# Reading a nanobody interface on a SnoaL-like protein

How does a binder grip a surface that mixes small apolar groups, aromatic rings and charges? That is the problem posed by this SnoaL-like domain-containing protein from Actinomycetota, where an alanine-rich helix lies beside a beta sheet. All structures and outcomes here are computed predictions, not measurements.

Target: MTTSEMATVLAWHDALNAGDIDTLLRLSSDDIEIGDAHGAGQGHVALRDWAQSLGATVEAGRIYVNDGVVVVEERITSPAGESRSAASAFRVVHDHVTSVFRHDDLAAALAATELTEADLTG

Starting nanobody: QVQLQESGGGLVQPGGSLRLSCAASGFTISDYSMRWYRQAPGEEREFVAFIKSSGGSTNYADSVKGRFTISRDNGKNTLYLQMNSLKPEDTAVYFCVANKFLSPESWGQGTQVTVSS

Here is the predicted structure of the unmutated complex.
């Protein structure tokens, strides 16, 4: 069953990969929190800067959803063709991403959100 | 400073028991899920046990089920691992790990457990 949270996060990934910043911002709340192991930012300016500096393609794999929280397993591929695994945790409210945090792997994202295999979609 | 410090490791004979502790400082564990991992020389880190922030839900690797028990005492800001019926294959450095939504992982420095005759 596809949820509105899942659809929002997939559209967010599509916009990111297409370099479609306008759509990315429209899918994101004004006060969106963005973070990873190296730092955090807030707002549309921070999101635009992060997206424009990314330089990589982010392919979605397994997706976990519960009550507005989404974890997406990701494969991140650099322009040079090197790939690595990661996972991002999202909060979605009223079809807008309000928070996104990139974790080093799926186990870390699931531990942080306390989602389990019972929350796996598809 | 956010820190996790494991203790309670040591040398024990097969069939023995140890209780590991993981004391947190610089934050409270009440909002964090907690895990134990272990790593033997030359091997990748291996999941051992998990406990939700609420304390009510736990999960274990098959290799330790029935022998190990994870627990937490939020009042003492400490995570525990009770290890019973220890085997030589349990020899490893044991790490505690704390996770919270929208925050990076925090890892301890590890404590050595050696199970040998």
């Amino acid at each position: 069953m596809t949820t509105s949270e899942m659809a929002t996060v997939l559209a967010w990934h599509d916009a990111l990969n297409a370099g479609d910043i306008d759509t990315l911002l429209r899918l994101s709340s004004d006060d969106i929190e963005i973070g990873d192991a190296h730092g955090a930012g807030q707002g549309h300016v921070a999101l635009r800067d992060w997206a424009q500096s990314l330089g990589a393609t982010v392919e979605a794999g397994r997706i976990y959803v519960n009550d507005g929280v989404v974890v997406v397993e990701e494969r991140i591929t650099s322009p040079a063709g090197e790939s690595r695994s990661a996972a991002s945790a999202f909060r979605v409210v009223h079809d807008h991403v309000t928070s996104v945090f990139r974790h080093d792997d799926l186990a870390a994202a699931l531990a942080a959100t306390e989602l389990t295999e019972a929350d796996l979609t598809g | 400073q956010v820190q996790l410090q494991e203790s309670g490791g040591g040398l024990v004979q097969p069939g023995g028991s140890l209780r590991l502790s993981c004391a947190a400082s610089g934050f409270t564990i009440s909002d964090y899920s907690m895990r134990w991992y272990r790593q033997a020389p030359g091997e990748e880190r291996e999941f051992v046990a998990f406990i939700k922030s609420s304390g009510g839900s736990t999960n274990y690797a098959d290799s330790v089920k029935g022998r190990f028990t994870i627990s937490r005492d939020n009042g003492k800001n400490t995570l525990y691992l009770q290890m019973n019926s220890l085997k030589p294959e349990d020899t490893a450095v044991y790490f505690c790990v704390a996770n919270k939504f929208l925050s990076p992982e925090s890892w301890g420095q590890g404590t050595q457990v050696t199970v040998s005759s």

Numbering is sequential along each chain, with no antibody scheme. Mutations are always in the binder, and each variant is compared with the baseline, the best design so far.

## Contacts across the three loops

Problem: What is the expected binding outcome of glutamine in place of Asn99 and proline in place of Leu102?

Solution: Likely much impaired. In the baseline, these CDR3 residues rest on the target's Ala111 and Ala112 and on its Ser99, respectively. The variant cannot be placed reliably; glutamine may crowd the helix, or proline may distort the loop.

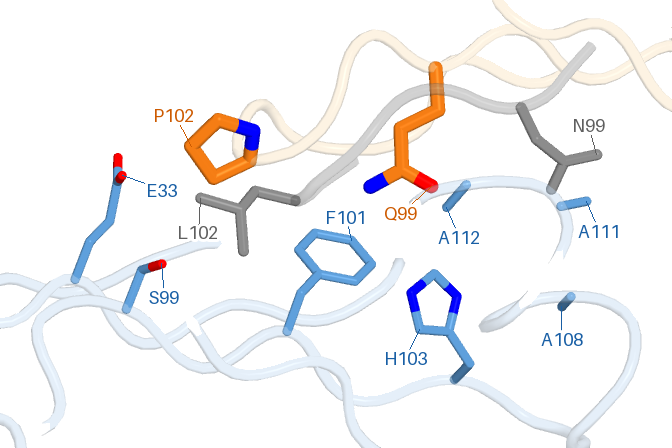
Glutamine 99 and proline 102 near the target's Ser99, Ala111 and Ala112, with old side chains gray, new ones orange and target residues blue. Dashes in these pictures mark polar contacts in a single prediction; the description keeps to bonds found in a majority of the models.

Problem: Would threonine in place of Ser33 and arginine in place of Lys52 give a better binder?

Solution: No, a far worse one is predicted. Ser33 (CDR1) hydrogen-bonds to the target's Ala111 backbone, and both it and Lys52 (CDR2) touch the target's Glu114. No dependable pose emerges, so even modest extra bulk may be unwelcome here.

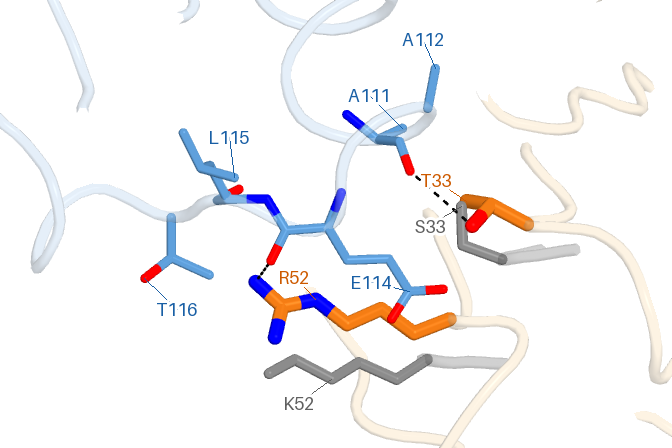
Threonine 33 and arginine 52 near the target's Ala111 and Glu114.

Problem: With asparagine in place of Lys52 and isoleucine in place of Leu102, is binding predicted to drop?

Solution: Yes, sharply, and the pose becomes uncertain. Asparagine removes a positive charge beside the target's Glu114, while isoleucine branches closer to the backbone. Either could be responsible.

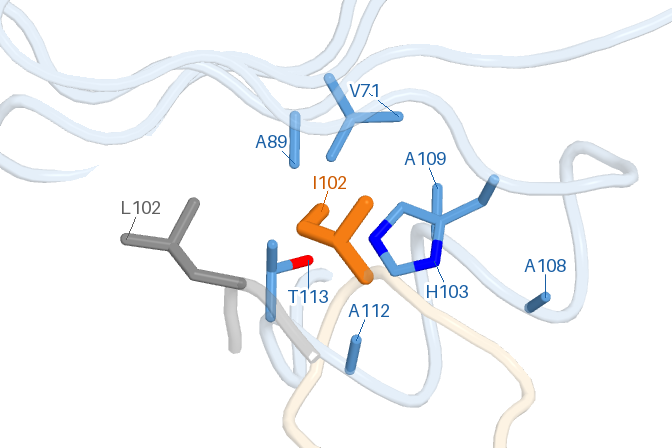
Isoleucine 102, overlaid on the earlier pose, with the target's Ala89, His103 and Ala112.

## Between sheet and helix

Problem: Would tryptophan in place of Phe101 and threonine in place of Ser103 be a gain or a loss?

Solution: A predicted loss. Tryptophan keeps phenylalanine's contacts with the target's Val69, Ala89, Arg91 and Thr113 and its backbone bond to Ala112, and adds Phe90. Threonine, like serine, only grazes the target. However, the binder's Glu105 now lies near the target's Asp104, and repulsion may offset the added packing.

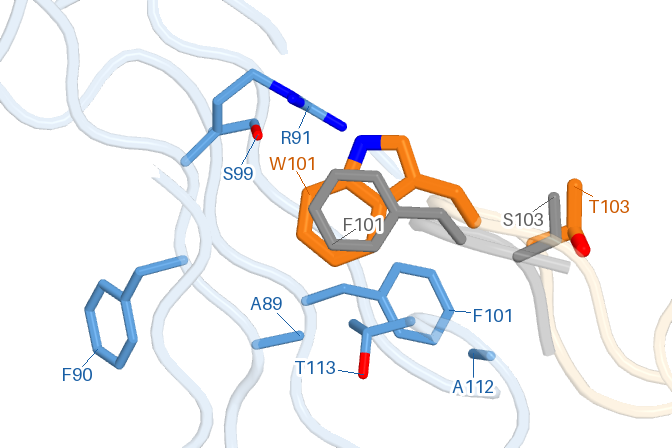
Tryptophan 101 and threonine 103 with the target's Ala89, Phe90, Arg91 and Thr113.

Problem: Tighter or looser binding with alanine in place of Asn99 and methionine in place of Leu102?

Solution: Tighter, in the model. Alanine keeps the contacts with the target's Ala111 and Ala112 without bringing a polar amide against them. Leucine touches only the target's Ser99, whereas flexible methionine also reaches Glu33, Val100 and Phe101. The binder's own Phe101 picks up the target's Phe90. Either mutation may help, and both enter the baseline.

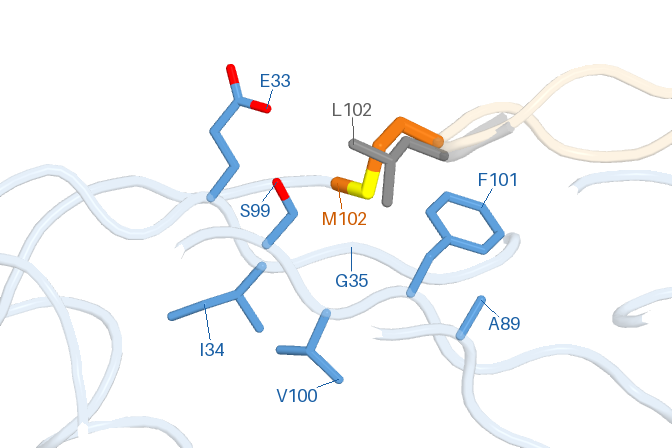
Methionine 102 beside the target's Glu33, Ser99, Val100 and Phe101.

Problem: How is binding expected to respond to phenylalanine in place of Ser33 and valine in place of Ser103?

Solution: It is likely to suffer badly, and no convincing pose remains. Phenylalanine cannot make serine's hydrogen bond to the target's Ala111 and may be too large to fit beside the helix. Valine's share is unknown.

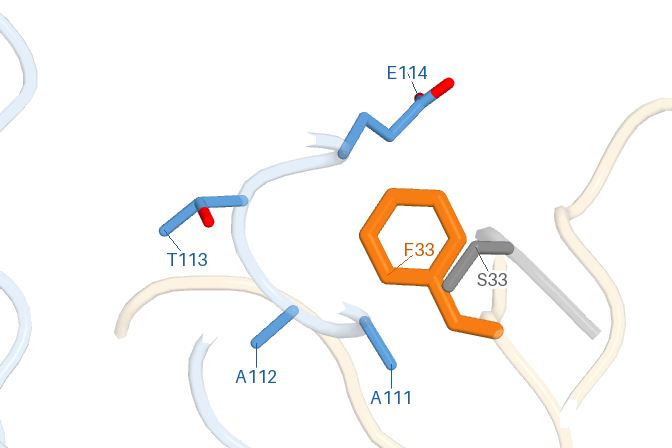
Phenylalanine 33 near the target's Ala111 and Glu114.

Problem: Is a variant with tryptophan in place of Phe101 and proline in place of Ser103 a better binder?

Solution: No, it is predicted to be much worse, with no trustworthy placement. Tryptophan still docks in the earlier variant with threonine, so proline may be bending the loop, although the baseline has also changed since then.

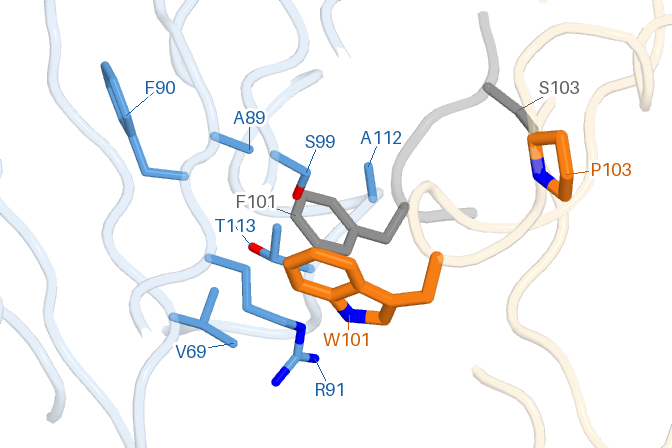
Tryptophan 101 and proline 103 with the target's Ala89, Phe90 and Arg91.

## The edges of the site

Problem: Assume phenylalanine in place of Ile29 and serine in place of Lys100. Is binding predicted to drop?

Solution: No, it is predicted to rise, and both mutations join the baseline. Position 29 in CDR1 makes no lasting target contact either way. Lysine 100 brushes the target's Ala112, and serine brushes His103 too. The binder's Phe101 trades its backbone bond with the target's Ala112 for one to His103, while its Glu105 leaves the target's Ala108. The loops may settle differently, but the contacts do not clearly explain the gain.

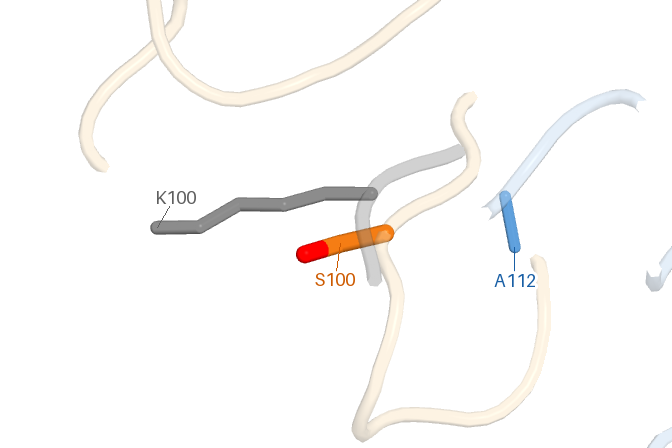
Serine 100 beside the target's Ala112.

Problem: Is arginine in place of Ser103, with isoleucine in place of Pro104, a gain or a loss?

Solution: A large predicted loss, leaving the pose unresolved. Pro104 lies against the target's Phe101 and probably steadies CDR3. Isoleucine lacks that rigid ring, and arginine adds bulk and charge at a marginal contact.

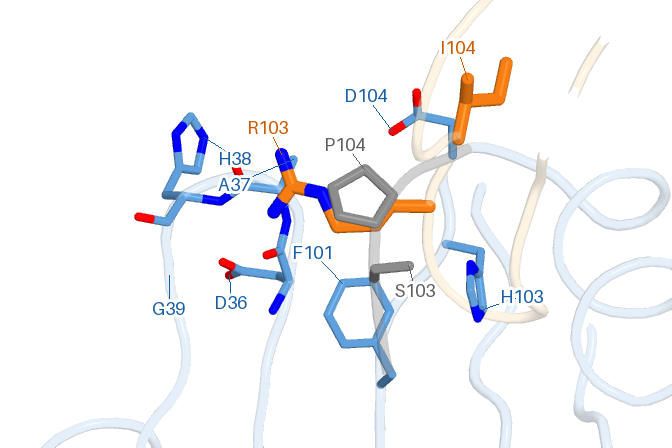
Arginine 103 and isoleucine 104, overlaid on the earlier pose, near the target's Ala37, Phe101 and His103.

Problem: Does methionine in place of Phe101, with glutamine in place of Pro104, tighten or loosen binding?

Solution: The model has it much looser. Methionine retains phenylalanine's partners. Glutamine gives up the target's Phe101, touching Ala37 and hydrogen-bonding to Asp104 instead. The new bond apparently cannot make up for losing two rigid rings.

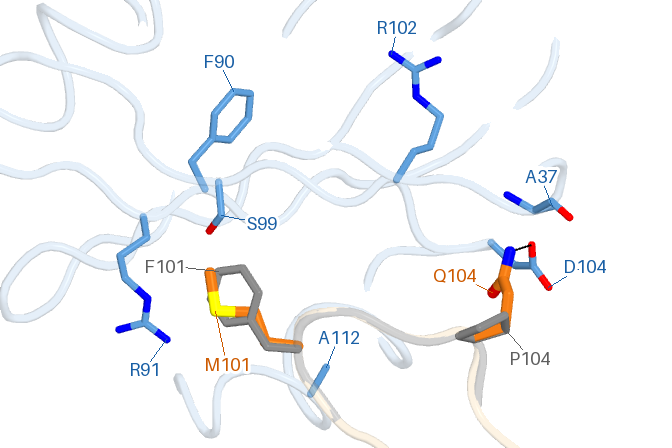
Methionine 101 and glutamine 104 with the target's Ala37, Phe90, Arg91 and Asp104.

## Around the helix

Problem: What outcome is expected from arginine in place of Lys52 and glutamine in place of Ala99?

Solution: Binding is likely impaired. Arginine adds a salt bridge to the existing contact with the target's Glu114, and glutamine reaches Ala108 as well as Ala111 and Ala112. Yet glutamine puts a polar group against methyl groups, and the binder's Glu105 approaches the target's Asp104. Those costs may outweigh the additions.

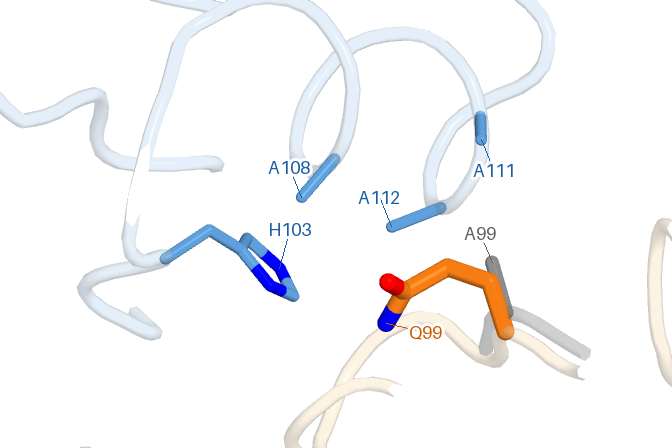
Glutamine 99 against the target's Ala108, Ala111 and Ala112.

Problem: Would lysine in place of Phe101 and asparagine in place of Ser103 make a better binder?

Solution: No, the prediction is far worse, without a reliable pose. Lysine would bring a positive charge into a largely apolar spot beside the target's Arg91, a plausible cause, though asparagine may contribute.

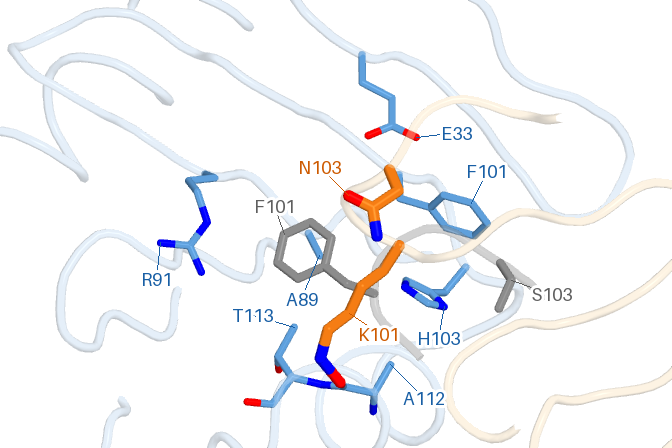
Lysine 101 and asparagine 103 with the target's Ala89, Arg91 and His103.

Problem: Given arginine in place of both Lys52 and Ser100, is binding predicted to fall?

Solution: Yes, steeply, and the placement is uncertain. Arginine 52 can pair with the target's Glu114, but has yet to appear in an improved variant. Arginine 100 restores a long cation near the target's Ala112, which may unsettle CDR3.

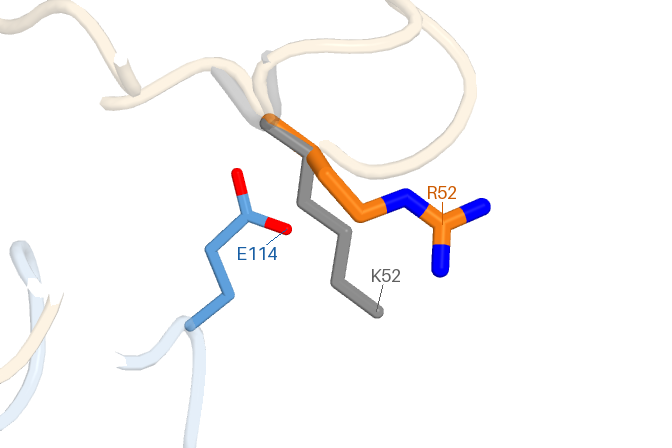
Arginine 52, overlaid on the earlier pose, beside the target's Glu114.

## CDR3 and its neighbors

Problem: Gain or loss from methionine in place of Ser100 and aspartate in place of Phe101?

Solution: A heavy loss is predicted, with no credible pose. Although the target's Arg91 is nearby, aspartate cannot reproduce the ring's packing and would be costly to bury. Methionine's effect cannot be separated out.

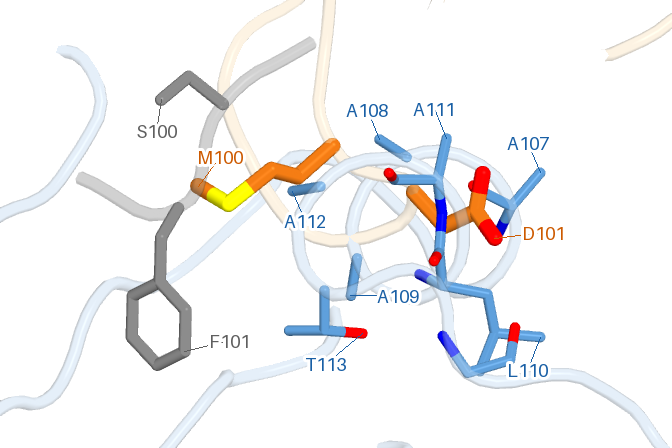
Methionine 100 and aspartate 101, overlaid on the earlier pose, near the target's Ala111, Ala112 and Thr113.

Problem: Tighter or looser with isoleucine in place of Phe101 and glutamate in place of Ser103?

Solution: Looser, by prediction. Isoleucine keeps most contacts and regains the backbone bond to the target's Ala112, but loses Phe90, suggesting that it fills the space less well. Glutamate, like serine, only skims the target's Phe101 and His103.

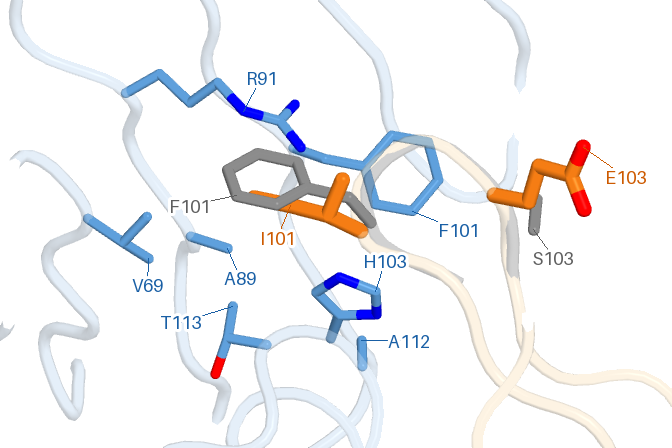
Isoleucine 101 and glutamate 103 with the target's Ala89, Arg91 and His103.

Problem: What is the expected effect of leucine in place of Ser33 and asparagine in place of Pro104?

Solution: Binding is likely much weaker, and the pose is in doubt. The variant gives up both the hydroxyl that bonds to the target's Ala111 and the ring that rests on its Phe101; either loss could matter.

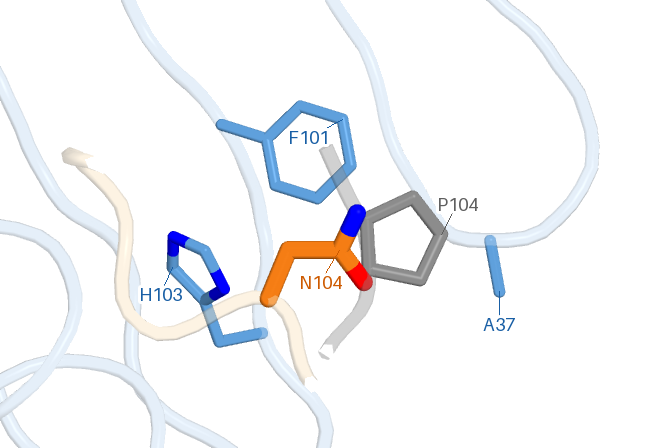
Asparagine 104, overlaid on the earlier pose, near the target's Ala37, Phe101 and His103.

## What the target wants

The best design carries Phe29, Ala99, Ser100 and Met102. It has a confidently modelled interface and is predicted to bind far better than the start.

Final nanobody: QVQLQESGGGLVQPGGSLRLSCAASGFTFSDYSMRWYRQAPGEEREFVAFIKSSGGSTNYADSVKGRFTISRDNGKNTLYLQMNSLKPEDTAVYFCVAASFMSPESWGQGTQVTVSS

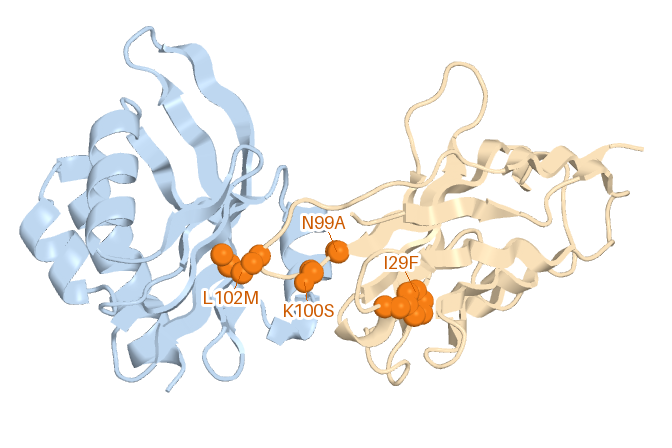
The final complex, with the target pale blue, the binder pale orange and the changed side chains as orange spheres.

Because mutations come in pairs, each preference is an inference. Along the target's helix, the predictions favor small binder residues: Ala99 against Ala111 and Ala112, and Ser33 bonding to the Ala111 backbone. The binder's Arg35 and Phe50 also cover Ala111, while its Lys52 and Ser53 hold the target's Glu114.

On the sheet, they favor apolar side chains of the right shape. The binder's Phe101 sits among the target's Ala89, Phe90, Arg91 and Thr113, its Met102 spans Glu33, Ile34, Val100 and Phe101, and its Pro104 rests on that same target ring.

They argue against bulk at binder position 33, charge at 101, long side chains at 99 and 100, replacing Lys52, Ser103 or Pro104, and bringing Glu105 near the target's Asp104. An added salt bridge or hydrogen bond does not by itself ensure better predicted binding.